The target is a PadR family transcriptional regulator from Micrococcales.

Target sequence: MLPLVVLQLIQQEESYGYELVERLTALDLEVSTGLVYPVLNRLERDSLVTTFSRSSPSGPPRKYFALTDAGEIALAVARHQWEQTATAVSEAIELERQ

Starting antibody Fv, numbered sequentially along each chain: VH: EVQLVESGGGLVKPGGSLKLSCTASGFTFSDYDMSWVRQTPEKRLEWVAFIENKDGKTYYPDTVKGRFTISRDNAENTLYLQMSSLKSEDTAIYYCARGGMDGLDYWGLGTTLTVSS VL: DIQMTQSPSSLSASLGGRVTITCKASQDVDNDLAWYQHKPGKGPRLLIHYTSLREPGIPSRFSGSGSGRDYSFSISNLEPEDVATYYCLQTFGSYSFGAGTKLELK

In silico complex, binder last:
């Protein structure tokens, strides 16, 4: 679930787009800018993340992403749903062993 | 597909004014920063103006600051460049460019401004 | 402002060959360095951003590397469609382009 992982990583540390691709790759998720950037655009459109700048005021800044209050809530909900799914999958696998 | 179509170029005398337009399609215009970049007759590329999607903050190099104004109309999917106090050095092809996370990722075909006596 | 010194200004190379273009920044640009291809009558095309990341659809024969102030762009297995002018762009602060490199095939 790419949106969940993206929200989780941003909650842990504010990031710019390329940095997120590197962080996802470090988790062995086979992702590209073509997969991650549309997710970031949608999260920003839905007001789950916001952007801010850390570069010189004289030129266009490097954009970083941070969670909004709504984004924190969405992350909590998505983590709970994932935990329920993981439990159900584990139970299904245990039934096969029987 | 992303399309950016510039218009409004022409011949202007020094000291004159001109407004360029760029109509965008194929993407949600309001989600993207936008920029103007020009190519001089010497084939150099020069960044001219940048406008953010959220706050509408604008940025200019010193060469045009005070003379050029970038603006956008998100309802019309249109980017503008108002130019005044034009100089012969402003003669160029002017490109509209989209500011994505990969940088200036899509560009139009350009519109030509000639500033000549 | 950050000055970008791009070398060489022009290249002539054979089909199937390899070329390398360099850009040196007047200060550290923290890998915020892109490479563009520009053909007459068209808008510039983004090939590589953040030093080495190829845009979707860009062949692997295009590559970029570097850090700090020193950046390189290479094209291997040159094809006729590679005839163009190439530019670097730093986006660390107040955007600035290299002067361009015109590539021709013999």
């Amino acid at each position: 679930m790419l949106p969940l992982v993206v929200l989780q990583l941003i909650q842990q540390e504010e990031s710019y787009g390329y940095e997120l691709v590197e962080r996802l790759t470090a988790l062995d998720l086979e992702v590209s800018t073509g997969l991650v950037y549309p997710v970031l655009n949608r999260l920003e459109r839905d007001s789950l993340v916001t952007t801010f700048s850390r570069s010189s005021p004289s030129g266009p800044p490097r954009k970083y992403f941070a969670l909004t209050d709504a984004g924190e809530i969405a992350l909590a909900v998505a983590r709970h749903q994932w935990e329920q799914t993981a439990t159900a999958v584990s139970e299904a696998i245990e039934l096969e062993r029987q | 597909e992303v399309q950016l179509v510039e218009s409004g170029g022409g011949l202007v005398k020094p000291g004159g004014s001109l407004k360029l337009s760029c109509t965008a399609s194929g993407f949600t215009f309001s989600d993207y920063d936008m920029s103007w970049v020009r190519q001089t007759p010497e084939k150099r590329l020069e960044w001219v103006a940048f406008i953010e999607n959220k706050d509408g903050k604008t940025y200019y190099p010193d060469t045009v600051k005070g003379r050029f104004t970038i603006s956008r109309d998100n309802a019309e999917n249109t980017l503008y460049l108002q130019m005044s106090s034009l100089k012969s050095e402003d003669t160029a092809i002017y490109y509209c460019a989209r500011g994505g996370m990969d940088g200036l990722d899509y560009w139009g075909l350009g519109t030509t401004l000639t500033v000549s006596s | 402002d950050i000055q970008m010194t791009q070398s060489p200004s022009s290249l002539s190379a054979s089909l199937g060959g390899r070329v390398t273009i360099t850009c040196k920044a007047s200060q550290d640009v923290d890998n915020d360095l892109a490479w563009y291809q520009h053909k007459p009558g068209k808008g510039p095309r983004l090939l590589i951003h953040y030093t080495s990341l190829r845009e979707p659809g860009i062949p692997s024969r295009f590559s970029g590397s570097g850090s700090g102030r020193d950046y390189s762009f290479s094209i291997s297995n040159l094809e006729p469609e590679d005839v163009a002018t190439y530019y670097c762009l730093q986006t660390f602060g107040s955007y600035s382009f290299g002067a361009g490199t015109k590539l021709e095939l013999k």

All structures and effects on binding described here come from computation, not from experiment.

## Variant 1

The mutation is N to K at VL position 31. The starting design has no reliable modelled pose, so the asparagine's contacts are unknown. Predicted affinity rises sharply, and this variant becomes the incumbent. The lysine forms a salt bridge with target E22, and this charge pairing probably helps settle the Fv in one orientation.

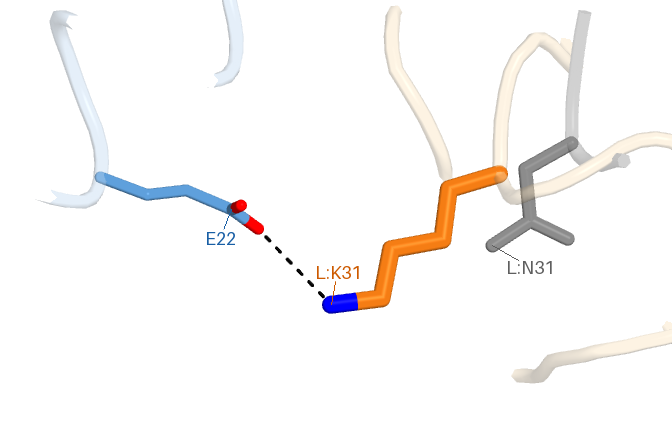
N to K at VL position 31 beside target E22, with the old side chain gray, the new one orange and target residues blue. Throughout, dashed lines are the polar contacts of just the one model drawn; the text follows the consensus of the predictions, so the two can differ.

## Variant 2

G to I at VH position 100 is paired with F to L at VL position 92. The glycine has no stable contact, while the phenylalanine rests against target R62. The pair is predicted to boost binding, and both mutations are kept.

The isoleucine packs against target T33 and Y37, the leucine still meets R62, and VH Y32 gains contact with Y37. Adding a hydrophobic side chain where there was none plausibly helps, though neither mutation is tested alone.

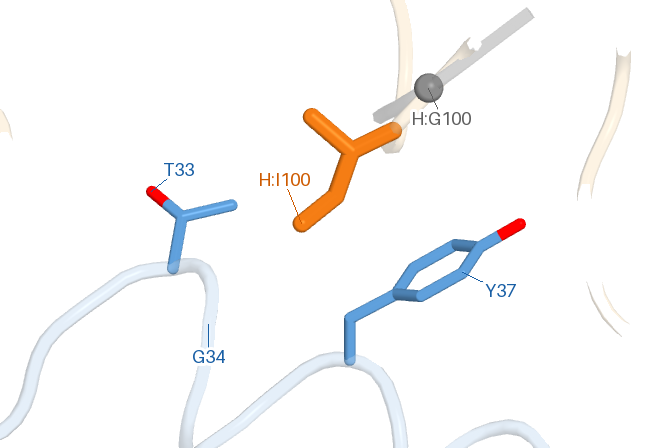
G to I at VH position 100, with target T33, G34 and Y37.

## Variant 3

I to M at VH position 100 accompanies three VL mutations: L to Y at 92, G to A at 93 and S to Y at 94. The original residues lie against target T33 and Y37, R62, G59 (marginally) and S58, respectively. By the model, this variant is less likely to bind and is dropped.

The methionine preserves the packing and VL Y94 reaches target S58 and G59, but VL Y92 has no lasting contact. VH G103 also loses its backbone hydrogen bond to target Y18. No single cause can be separated out.

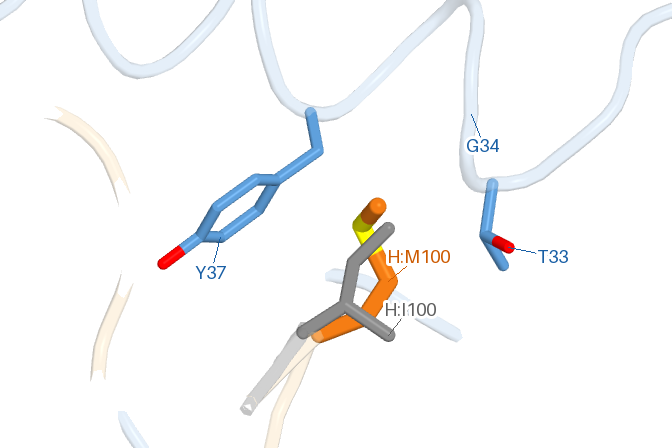
I to M at VH position 100, with target T33, G34 and Y37.

## Variant 4

M to F at VH position 101 replaces a side chain lying against target G17, Y18, T33, V36 and Y37. The result is expected to be a stronger binder and takes over as the incumbent. The phenylalanine gives up V36, retains the rest and reaches target L40 and F65. A rigid aromatic ring probably fills this largely hydrophobic pocket better than a flexible chain.

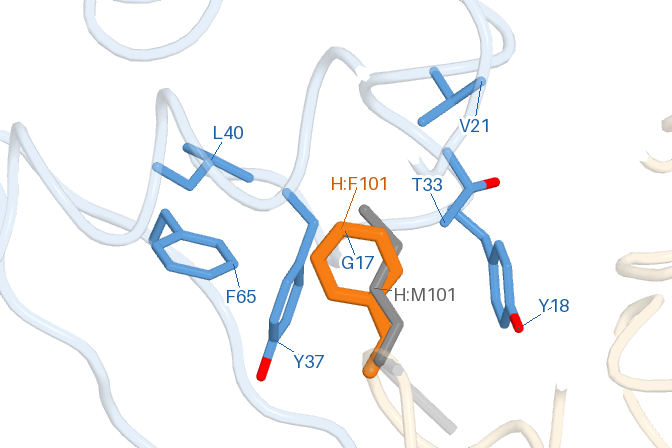
M to F at VH position 101, among target G17, Y18, T33, Y37, L40 and F65.

## Variant 5

The mutations are D to S at 102 and G to K at 103 in VH, with D to E at 30 and G to A at 93 in VL. VH D102 hydrogen-bonds to target Y16, and VL D30 forms a salt bridge with target R62. The VH and VL glycines graze target Y18 and S58/G59, respectively. Predicted affinity falls steeply, so the incumbent stands.

The serine loses Y16, the glutamate keeps the bridge, and the alanine makes no stable contact. The lysine hydrogen-bonds to target Y18 and T33, while VH I100 loses its backbone bond to Y18. Replacing glycines may strain the loops, but the contacts do not establish this.

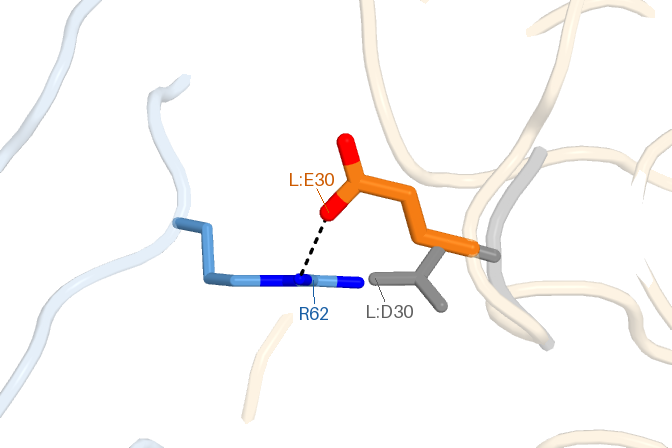
D to E at VL position 30, with target R62.

## Variant 6

This variant combines I to L at VH position 100, which packs against target T33 and Y37, with P to V at VL position 56, which brushes target S32. Predicted binding is essentially unchanged, and neither is adopted. Both replacements reproduce the earlier contacts, including the backbone hydrogen bond from VH position 100 to target Y18. Either branched hydrophobic residue seems to fit there.

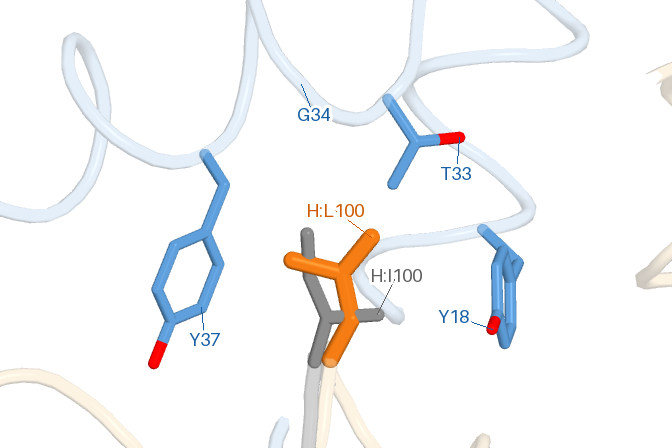
I to L at VH position 100, with target Y18, T33, G34 and Y37.

## Variant 7

D to E at VL position 30 now appears alone. The aspartate holds target R62 through a salt bridge and a backbone hydrogen bond, and lies near the like charge of target E19. Predicted affinity stays about level, and the aspartate remains. Glutamate maintains both bonds, suggesting that charge matters more than length and that variant 5's loss involves its other mutations.

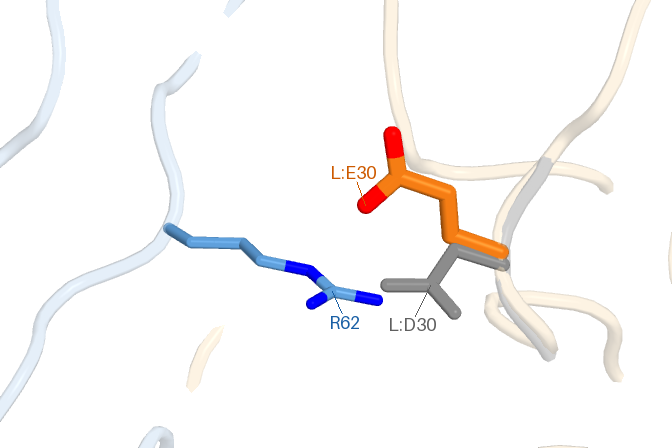
D to E at VL position 30, next to target R62.

## Variant 8

VH receives K to N at 54 and D to L at 102, and VL receives E to Q at 55 and Y to W at 95. VH K54 forms a salt bridge with target E44, and VH D102 hydrogen-bonds to target Y16. VL E55 has no stable partner, while VL Y95 rests on target P60. The combination is predicted to boost binding, and all four mutations enter the incumbent.

The asparagine hydrogen-bonds to E44, the glutamine grazes target T33, and the tryptophan stays on P60. The backbones of VH L102 and G103 now bond to target Y18, against which VL L53 also packs. A better fit around Y18 may explain the gain, but no one mutation can be credited.

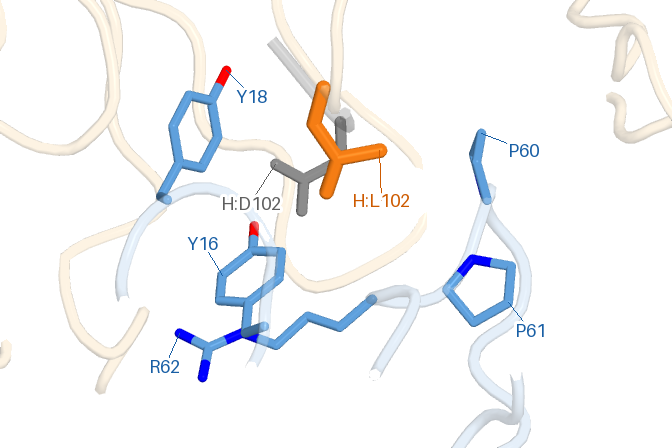
D to L at VH position 102, with target Y16, Y18, P60, P61 and R62.

## Variant 9

Y to E at VH position 32 removes a ring that packs against target Y37. The model makes binding less likely, and the tyrosine stays. Glutamate still touches Y37 and adds a hydrogen bond to it, but neighboring VH D31 loses its backbone bonds to target Y37 and N41. The ring may help position this loop against the helix.

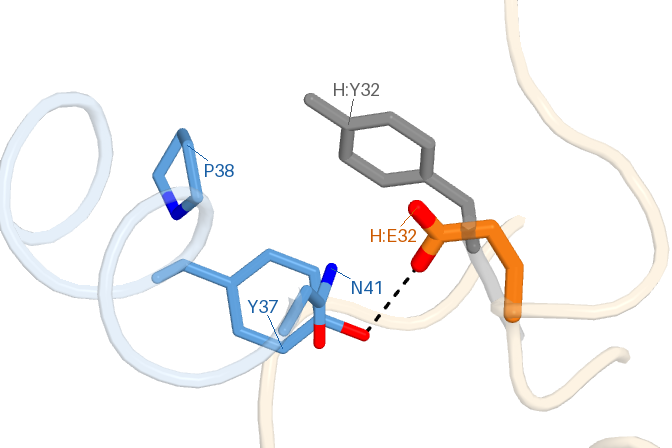
Y to E at VH position 32, with target Y37, P38 and N41.

## Variant 10

The mutation is Y to R at VL position 50, where the tyrosine lies against target Y16, Y18 and E22. It is predicted to diminish binding and is not kept. Arginine forms a salt bridge with E22, but VL K31 loses its own, so the bridge merely changes hands. Lost packing on Y16 and the nearby positive charge of target R62 probably add to the cost.

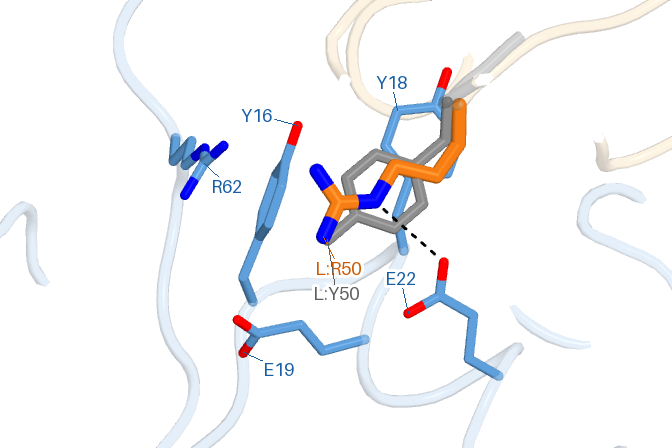
Y to R at VL position 50, with target Y16, Y18, E22 and R62.

## Variant 11

D to E at VH position 33 comes with L to E at VL position 53. The aspartate forms a salt bridge with target K63, and the leucine packs against target Y18 and V21. A weaker binder is expected, leaving the incumbent in place. The K63 bridge survives, whereas VL E53 loses the packing and sits near target E22. That like-charge pairing is the likelier cause, although it is not isolated.

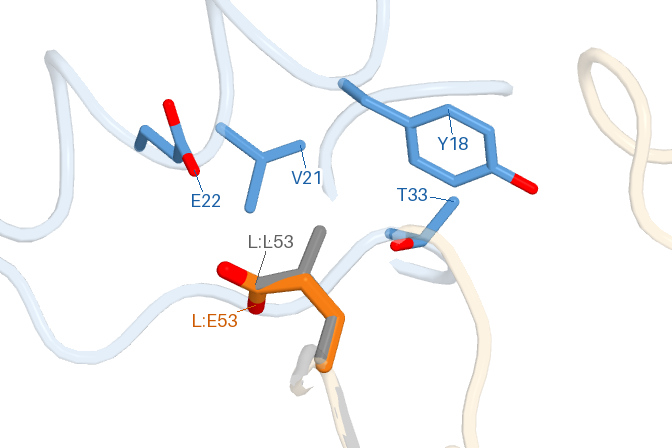
L to E at VL position 53, with target Y18, V21, E22 and T33.

## Variant 12

Y to V at VH position 59 is combined with D to G at VL position 30. The tyrosine covers target G59, P60 and P61, and the aspartate bonds to target R62. Predicted affinity falls, and both mutations are discarded. Valine no longer reaches P61, glycine loses R62, and VL D32 and Y50 lose their contacts with target Y16. Either truncation could be responsible.

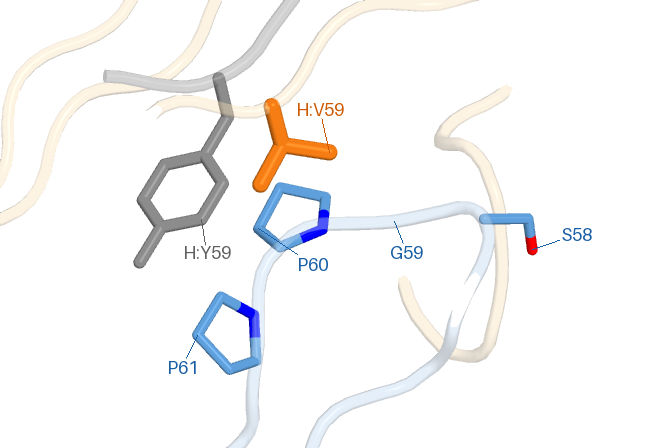
Y to V at VH position 59, with target S58, G59, P60 and P61.

## Variant 13

The mutations are F to H at VH position 101 and D to T at VL position 32. The phenylalanine occupies the pocket between target Y18 and L40, while the aspartate engages target Y16 and forms a salt bridge with R62. Together they are predicted to diminish binding, and the incumbent holds.

Histidine packs only against target G17 and Y37, and threonine keeps just a hydrogen bond to R62. Poorer pocket filling and the missing charge pair may both contribute.

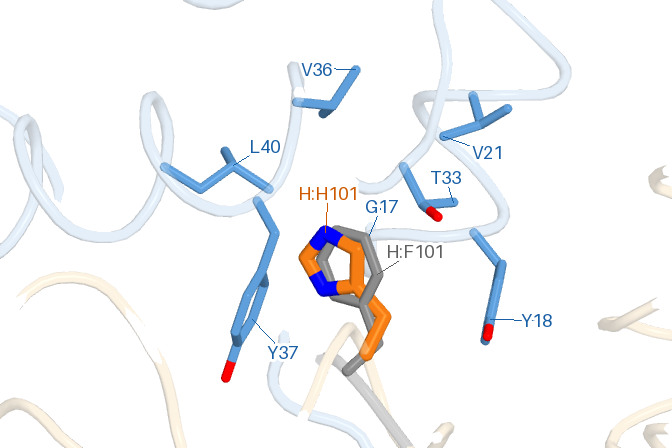
F to H at VH position 101, among target G17, Y18, T33, Y37 and L40.

## Variant 14

G to D at 99 and F to M at 101 in VH join D to E at 30 and L to F at 92 in VL. VH G99 grazes target Y37, and VH F101 fills the adjacent pocket. VL D30 bonds to target R62, and VL L92 lightly touches target P57 and R62. This variant is far less likely to bind, by the model, and is set aside.

Methionine falls short of target L40, the glutamate lacks the R62 salt bridge, and VL F92 has no stable contact. VH D99 still only grazes Y37, and VH L102 and G103 lose their backbone bonds to target Y18. Reversing variant 4 probably accounts for part of the loss.

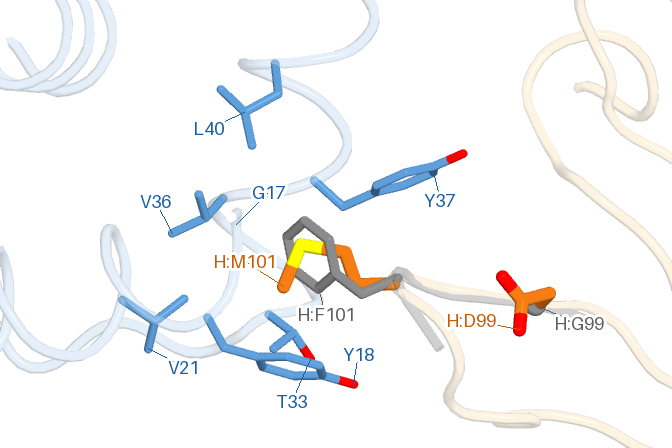
F to M at VH position 101 and G to D at VH position 99, with target G17, Y18, T33, Y37 and L40.

## Variant 15

Both mutations are in VH: E to T at 52, which brushes target P61 and K63, and Y to F at 59, which covers target G59 to P61. Predicted binding hardly moves, so the incumbent is retained. Threonine makes no stable contact, while phenylalanine preserves the packing, suggesting that the ring matters more than its hydroxyl.

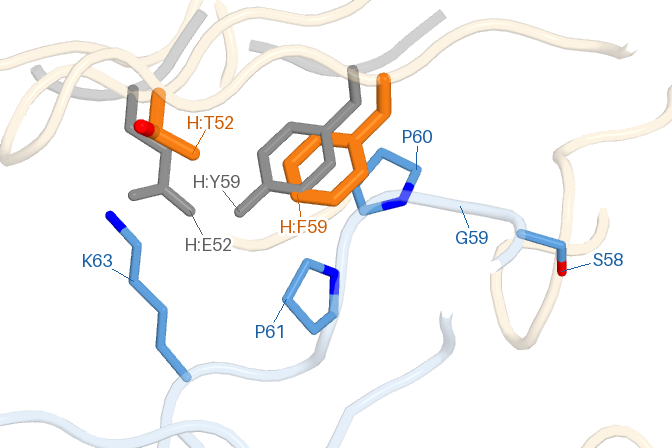
Y to F at VH position 59 and E to T at VH position 52, with target G59, P60, P61 and K63.

## Variant 16

T to D at VL position 91 alters a residue in slight contact with target P60. The variant is expected to be a weaker binder and is not adopted. Aspartate only grazes target Y18, while VH W47 loses contact with P60 and VL L53 with Y18. Other contacts form, so the explanation is uncertain, but an unpaired charge may disturb the local packing.

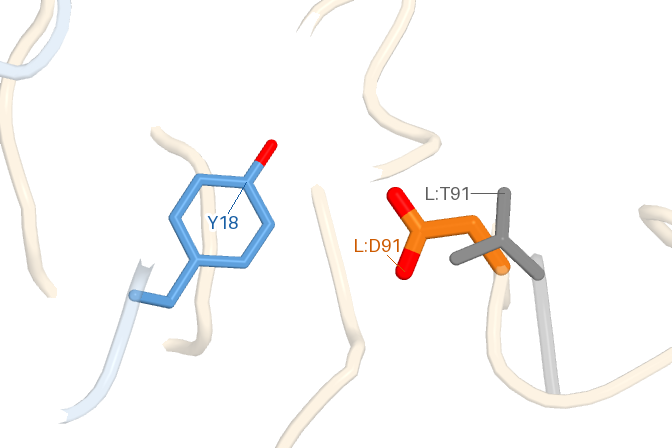
T to D at VL position 91, with target Y18.

## What the predictions favor

Variant 8 is the best design overall, with a confidently modelled interface and much higher predicted affinity than the start.

Its sequence: VH: EVQLVESGGGLVKPGGSLKLSCTASGFTFSDYDMSWVRQTPEKRLEWVAFIENNDGKTYYPDTVKGRFTISRDNAENTLYLQMSSLKSEDTAIYYCARGIFLGLDYWGLGTTLTVSS VL: DIQMTQSPSSLSASLGGRVTITCKASQDVDKDLAWYQHKPGKGPRLLIHYTSLRQPGIPSRFSGSGSGRDYSFSISNLEPEDVATYYCLQTLGSWSFGAGTKLELK

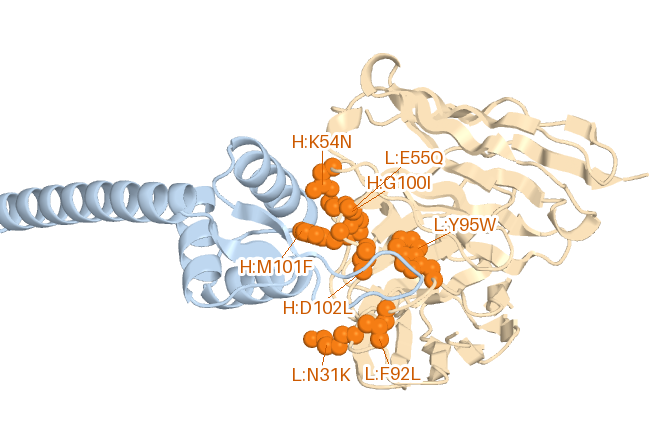
The final complex, with the target pale blue, the binder pale orange and side chains that differ from the start as orange spheres.

The predictions favor a hydrophobic center: phenylalanine at VH 101 between target Y18, Y37 and L40, and isoleucine or leucine at VH 100 against T33 and Y37. Target Y18 takes backbone hydrogen bonds from VH 102 and 103, with packing from VL Y50 and L53. Aromatic rings suit VH 32 against target Y37, and VH 59 and VL 95 against the loop around target P60.

Around this center, the modelled interface pairs opposite charges: lysine at VL 31 with target E22, acids at VL 30 and 32 with target R62, and acids at VH 31 and 33 with target R45 and K63, respectively.

The predictions argue against charges at VH 32, VL 50 and VL 91. With less certainty, because the mutations came in groups, they also disfavor an acid at VL 53, smaller side chains at VH 59, histidine at VH 101, and removing the acids that face target R62.